Side-chain replacements in a minibinder against a bacterial putative acetyltransferase

A phenylalanine on a strand of this bacterial putative acetyltransferase offered its ring to a cluster of nonpolar side chains from an 88-residue minibinder. No binding measurements enter this account; every structure and effect was predicted.

Target sequence: MRDAYLANAQNWVWEEDGKLLGFVSIMEGRFLAAMFVAPKAVRRGIGKALMQYVQQRHPHLMLEVYQKNQPAIDFYHAQGFHIVDCAWQDETQLPTWIMSWPVVQTL

Starting binder: MSRIKELPPDAIVEGTLSYDPKKKIITLILTVIYEENGEIQVFREPFPFDPSKKKKLFPSQLSGFLLNLENKEDLEKPKKFNESVLKQ

The two are predicted to dock like this:
């Protein structure tokens, strides 16, 4: 069950000189399940580039981020995500935000 | 564009969490194996986190794979996505 998490995902990497410096995973065409950037490459805009790439390929994205993870929340806000709900993660006993992109104005 | 690659759907993506109790650092080791232009590509990349000295910064959530860091048993056992799950 938990092992099937990435089996239905689209995955992209930033590859440079035989190394992976970034990774993003989108599940079911709409959930950003993971995004990682190598610490040595953080200030190179790789996270923004990966996010822009998947935003161009998906009309809507959602994600869940721990409320205490302010640097990630700030990054997602800068990419046009906004908080739409909150949740509780029983496994970690920590609260999360549900964030959505783009700002939905219709429907 | 030339540096962003979409992995094929049959790519093997495996995450292993390890904990260094001396440095108090959690490392996600991402293993990626896929075929590109008839060549097998293999990557193993560490993504270290400091859960005790910094904000708990997981840039995004691997739902179900990132656990409460106060449970040390989970920190000391590698978590893996097995190959059959990735192909299913």

That ring, target Phe36, lay against binder Leu28, Phe47, Phe49, Pro59 and Leu62. The binder's first strand paired with the target backbone at Asn11, Val13 and Glu15, and its first helix lay near target Tyr76. Each candidate was made from the best design so far, called the parent, and compared with it.

Replacing Gln61 with Asn, Leu62 with Met and Ser63 with Ile in the first helix rendered the binder neither more nor less potent in prediction. The pose shifted, and Asn61 hydrogen-bonded to target Tyr76. Met62 kept leucine's contact with target Phe36, while Ile63 found no steady partner. The starting design remained the parent.

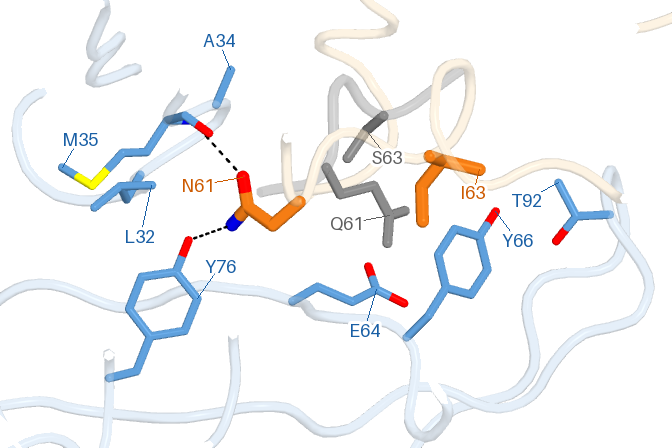
Binder Gln61 to Asn and Ser63 to Ile near target Ala34, Glu64, Tyr66 and Tyr76, with old side chains gray, new ones orange and target residues blue. These views use one predicted model apiece and draw its polar contacts as dashes; the text counts only contacts that most of the models share.

The binder bearing Phe47 to Tyr and Asn82 to Tyr, on its fourth and fifth strands, was predicted to stick worse than the parent. Phe47 had rested on target Phe36, Val37 and Ala38, whereas Asn82 only grazed target Asp3. A hydroxyl may be unwelcome on that nonpolar patch, but the candidate could not be placed reliably, and neither replacement was tried alone.

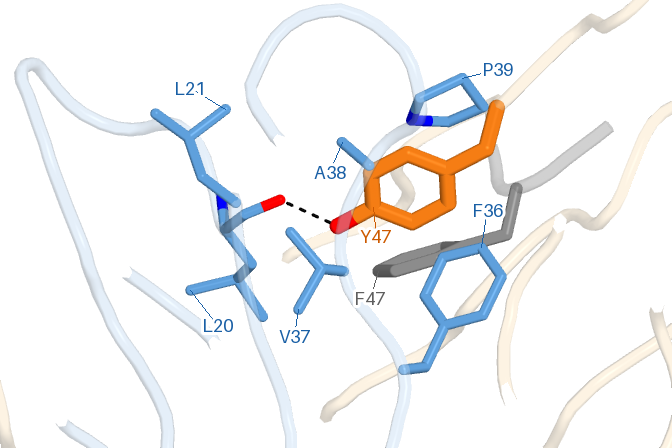
Binder Phe47 to Tyr beside target Phe36, Val37, Ala38 and Pro39.

For binder Arg3 to Val, Pro59 to Glu and Ser60 to Ile, computed binding was steady. On the first strand, Val3 kept the backbone bond to target Glu15 but gave up the salt bridge to Glu16. Loop position 59 moved from target Phe36 to Val42, and Ile60 lost serine's bond to target Tyr76. In the shifted pose, new hydrogen bonding between binder Met1 and target Asp17 may have offset these losses.

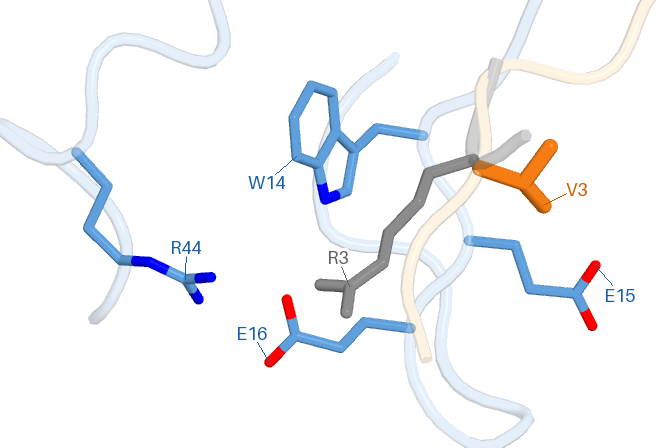
Binder Arg3 to Val with target Trp14, Glu15, Glu16 and Arg44.

Lys5 to Leu, in the first strand, left the binder's predicted potency about where it was. The backbone bond to target Val13 survived a shift in pose, and nonpolar contact with that valine replaced a salt bridge to target Glu15. The exchange appeared roughly even and was not kept.

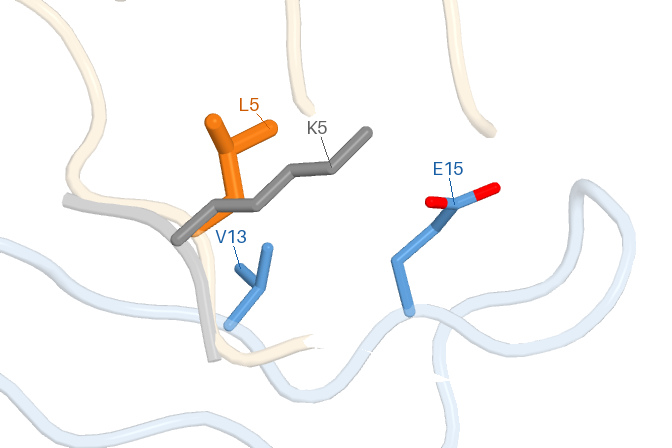
Binder Lys5 to Leu beside target Val13 and Glu15.

With Phe65 to Tyr in its first helix, the binder was expected to stick as well as the parent. The phenylalanine had leaned on target Arg2; in the altered pose, the tyrosine only brushed target Glu91. The original contact therefore seemed dispensable.

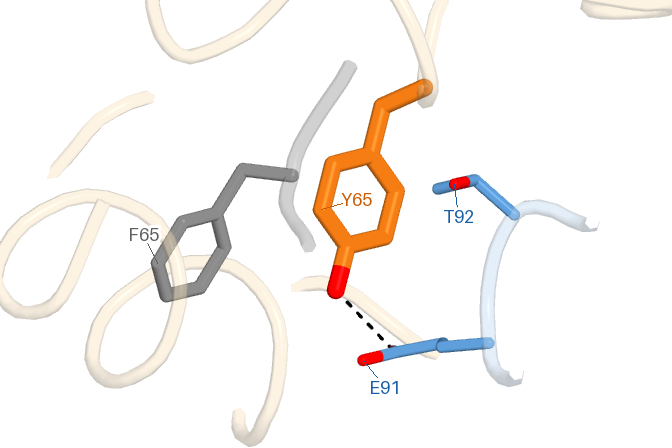
Binder Phe65 to Tyr near target Glu91 and Thr92, with the old binder laid onto the new pose.

For Ser63 to Thr, in the same binder helix, predicted binding was higher. Serine had scarcely reached target Ala33. With the pose shifted, threonine lay against target Tyr66 and Asn69 and hydrogen-bonded to the latter, while binder Leu57 reached target Ala72 and binder Leu67 met target Lys68. Threonine adds a methyl group while keeping a hydroxyl, which the earlier isoleucine lacked, and that combination probably suited this partly polar surface. This candidate became the parent.

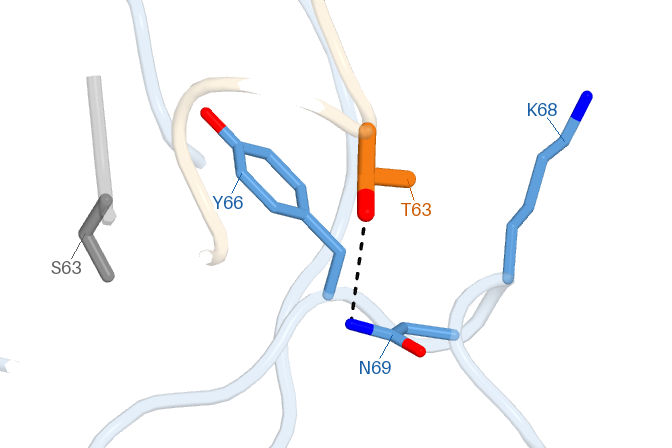
Binder Ser63 to Thr with target Tyr66, Lys68 and Asn69, the old binder superimposed on the new pose.

Lys5 to Leu, made on this new parent, rendered the modelled binder neither more nor less potent. Leucine again traded the salt bridge with target Glu15 for contact with Val13, keeping the backbone pairing as the pose moved. Lysine stayed.

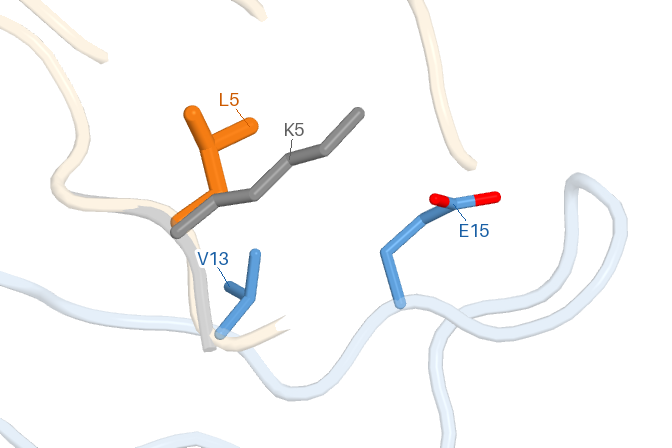
Binder Lys5 to Leu in the Thr63 background, beside target Val13 and Glu15.

The binder bearing Lys56 to Tyr, Ser60 to Gln and Glu83 to Phe was predicted to stick far better than the parent. In a loop, Tyr56 settled on target Pro39, which lysine had hardly touched. In the helix, the longer Gln60 bonded to the backbone of target Glu64 and lay along Val65 and Tyr66. In another loop, Phe83 removed a negative charge near target Asp3 and met the ring of target Phe23. Binder Leu57 also gained a backbone bond to target Val37. Any of these could have helped, and all three replacements were carried forward with their shares unresolved.

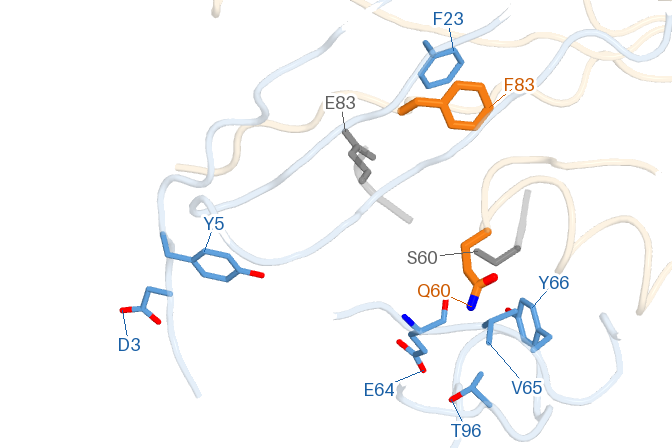
Binder Ser60 to Gln and Glu83 to Phe with target Asp3, Phe23, Glu64, Val65 and Tyr66.

For Asn68 to Thr, in the binder's first helix, computed binding was lower. Asparagine had hydrogen-bonded to the backbone of target Thr92, whereas threonine made no lasting contact. Its shorter, branched side chain probably could not span the gap.

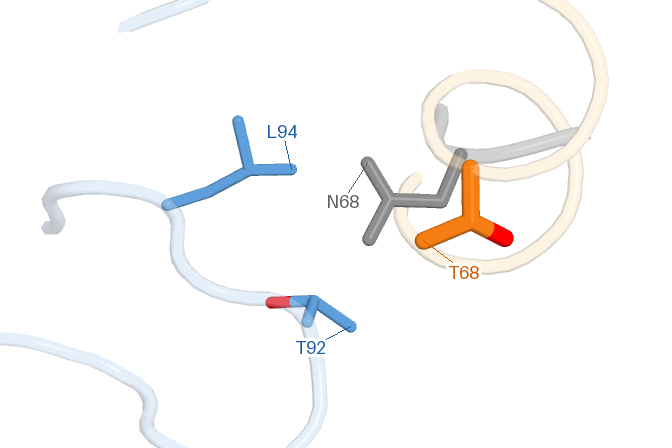
Binder Asn68 to Thr near target Thr92 and Leu94.

Leu30 to Met with Asn68 to Asp rendered the binder far less potent in prediction. On the third strand, Met30 still touched target Phe23 and Phe36, but Asp68 lost the bond to target Thr92. Aspartate lacks asparagine's hydrogen-bond donor, which could explain that loss, although a poorer fit of methionine could not be excluded.

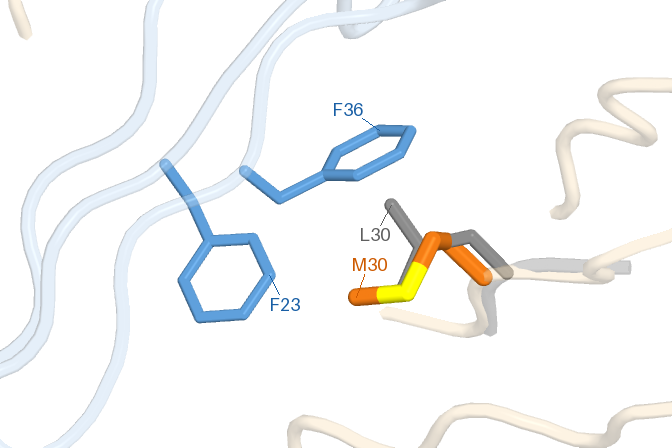
Binder Leu30 to Met with target Phe23 and Phe36.

Carrying Lys54 to Met in a loop, the binder was expected to stick worse than the parent. Both side chains merely skimmed target Pro71. Elsewhere, binder Leu30 lost touch with target Phe23, but the local contacts did not explain the result.

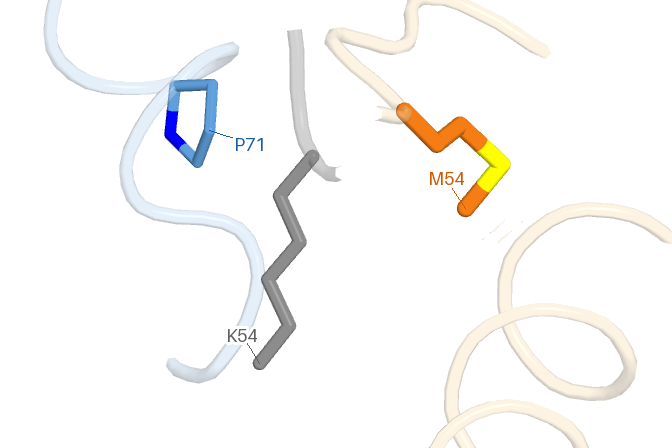
Binder Lys54 to Met near target Pro71.

For Gly64 to Leu, in the binder's first helix, predicted binding was lower. Leucine pressed on target Tyr66 and Thr92, which glycine had only approached. However, binder Phe58 came away from target Phe36 and Pro39, and binder Pro59 from target Ala34. Added bulk in the helix may have unseated the preceding loop.

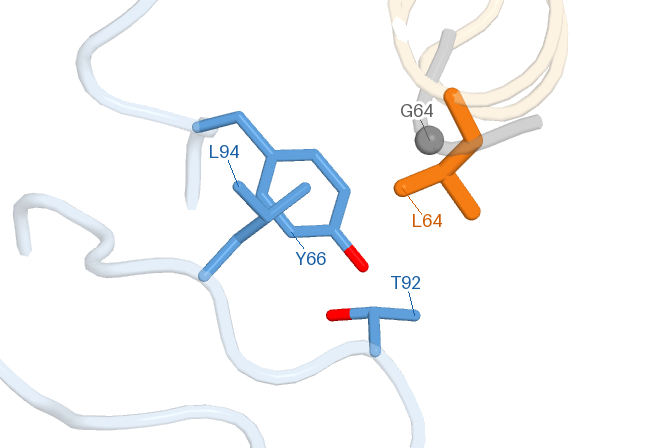
Binder Gly64 to Leu with target Tyr66, Thr92 and Leu94.

Lys5 to Met with Phe43 to Arg rendered the modelled binder more potent. Met5 kept the backbone bond to target Val13 and added side-chain contact with it. On the fourth strand, Phe43 had lain on target Gly18 and Leu20; arginine instead formed a salt bridge with target Glu15 and bonded to the backbone of Gly18. A positive charge plausibly suited this acidic stretch. Binder Met1 also paired with target Asp17, while binder Arg3 lost its bridge to target Glu16. Neither replacement was tested alone, and both passed into the new parent.

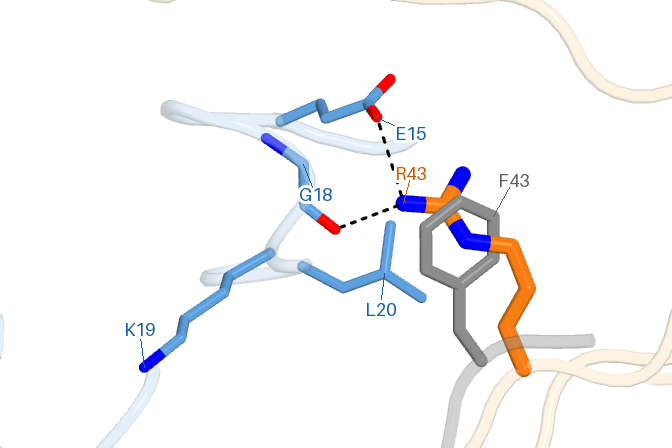
Binder Phe43 to Arg with target Glu15, Gly18, Lys19 and Leu20.

The binder bearing Arg43 to Met and Phe58 to Tyr was predicted to stick worse than the parent. Uncharged Met43 lost both the salt bridge to target Glu15 and the bond to Gly18. In the loop, Tyr58 stayed on target Phe36 but no longer reached Pro39. Either loss could have contributed.

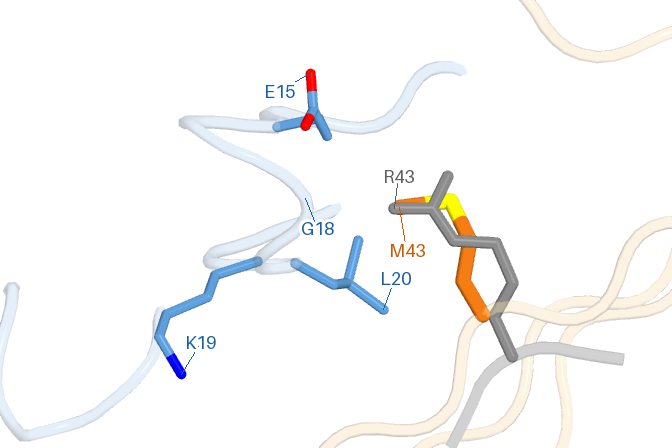
Binder Arg43 to Met with target Glu15, Gly18, Lys19 and Leu20.

For binder Pro59 to Asn, computed binding was far lower. Proline had nestled against target Phe23, Ala34 and Phe36, while asparagine made only glancing contact nearby. Binder Tyr56 also left target Pro39, and binder Leu57 lost its backbone bond to target Val37. Proline probably supplied both a nonpolar surface and the loop's shape. The earlier candidate containing Glu59 had held steady, but it carried other replacements and came before this loop paired with the target.

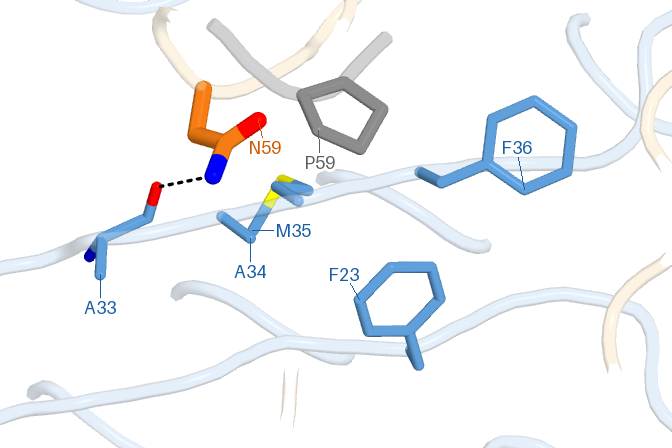
Binder Pro59 to Asn with target Phe23, Ala33, Ala34, Met35 and Phe36.

Met1 to Arg, Gln60 to Ser and Gly64 to Phe together rendered the binder far less potent in prediction. Arg1 preserved the backbone bonding to target Asp17, and Ser60 still engaged target Glu64 and Tyr66. Phe64 lay on target Thr92, but binder Asn68 lost its bond to that residue and binder Leu67 left target Tyr66. Crowding by the new ring was a plausible cause, though it was not isolated.

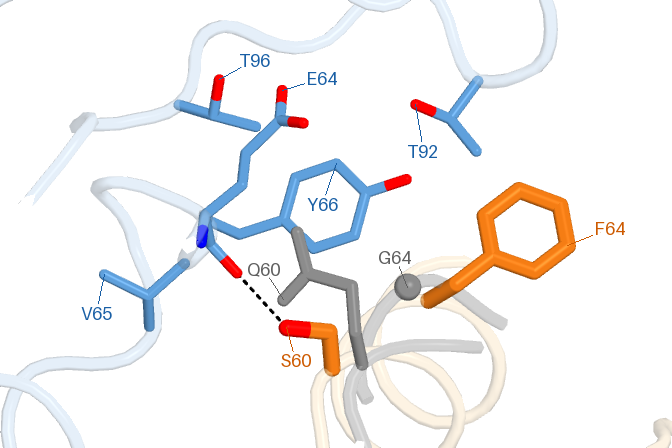
Binder Gln60 to Ser and Gly64 to Phe with target Glu64, Tyr66 and Thr92.

With Gln60 to Ser and Gly64 to Lys, the binder was expected to stick far worse than the parent. Ser60 kept the bond to target Glu64 but lost contact with Tyr66. Lys64 reached target Tyr66 and Thr92 and formed a salt bridge with Glu91, yet binder Asn68 again lost its hydrogen bond. The new charge pair apparently could not make up for what was disturbed.

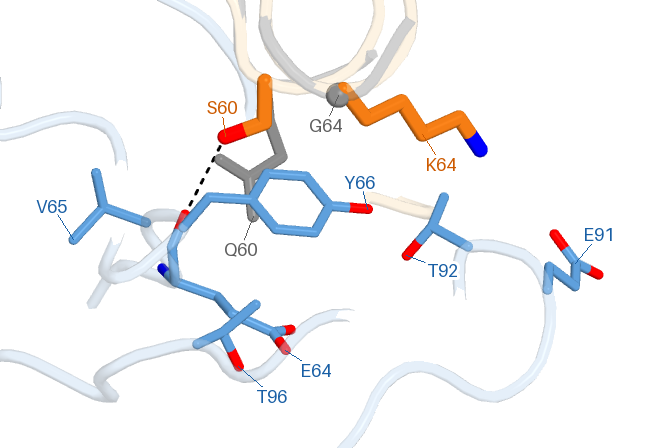
Binder Gln60 to Ser and Gly64 to Lys with target Glu64, Tyr66, Glu91 and Thr92.

For binder Met5 to Leu, Gln60 to Ser and Gly64 to Lys, predicted binding was lower. The helix contacts changed much as in the previous candidate, while Leu5 kept methionine's contacts with target Val13 and also touched Glu15. The smaller drop suggested that leucine helped in this background, although it had brought no gain over lysine earlier.

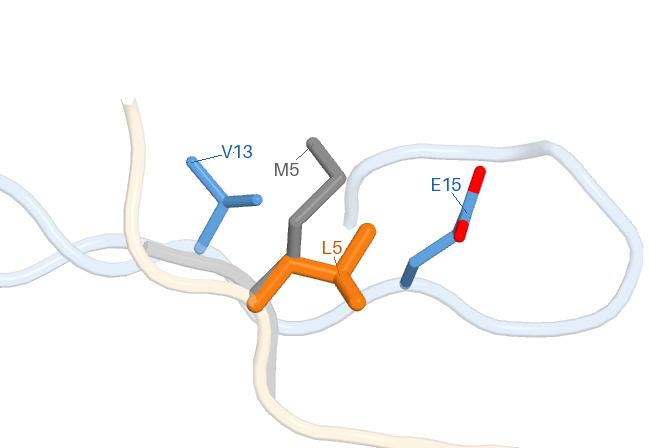
Binder Met5 to Leu beside target Val13 and Glu15.

The best design overall carried Lys5 to Met, Phe43 to Arg, Lys56 to Tyr, Ser60 to Gln, Ser63 to Thr and Glu83 to Phe. It was predicted to bind far better than the start, and its interface was modelled with confidence.

Its sequence: MSRIMELPPDAIVEGTLSYDPKKKIITLILTVIYEENGEIQVRREPFPFDPSKKKYLFPQQLTGFLLNLENKEDLEKPKKFNFSVLKQ

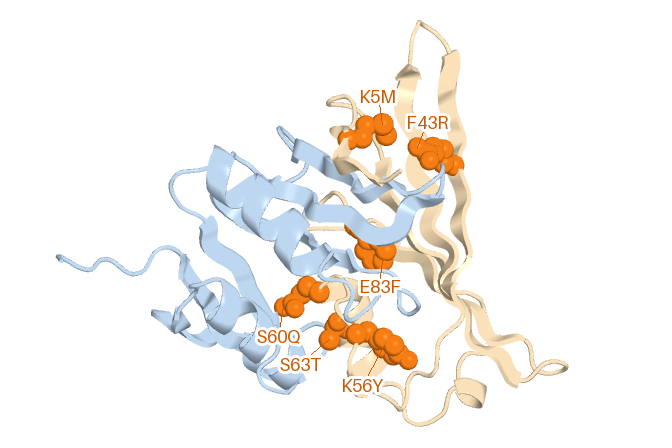
The whole final complex, with the target pale blue, the binder pale orange and side chains that differ from the start as orange spheres.

The predictions favored a binder whose opening residues paired with the target backbone from Asn11 to Asp17, with binder Ile4 against target Trp12, Trp14, Leu50 and Tyr53. Binder position 5 accepted lysine, leucine or methionine, and the best design combined methionine with an Arg43 that reached target Glu15. Over target Phe23, Phe36 and Pro39, the favored surface was nonpolar or aromatic, supplied chiefly by binder Leu28, Leu30, Phe47, Tyr56, Phe58, Pro59 and Phe83, with Leu57 bonded to the backbone of target Val37. Of these, Pro59 had the most direct support.

Along the binder's first helix, the predictions favored neutral polar side chains of suitable reach: Gln60 for the backbone of target Glu64, Thr63 for target Tyr66 and Asn69, and Asn68 for the backbone of target Thr92. They disfavored bulk at binder Gly64, threonine or aspartate at 68, asparagine at 59 and, for unclear reasons, methionine at 54. Tyrosine at binder 47 or 58 appeared only in poorer candidates, though never alone. A side chain that gained contacts of its own could still lower predicted binding when its neighbors lost theirs.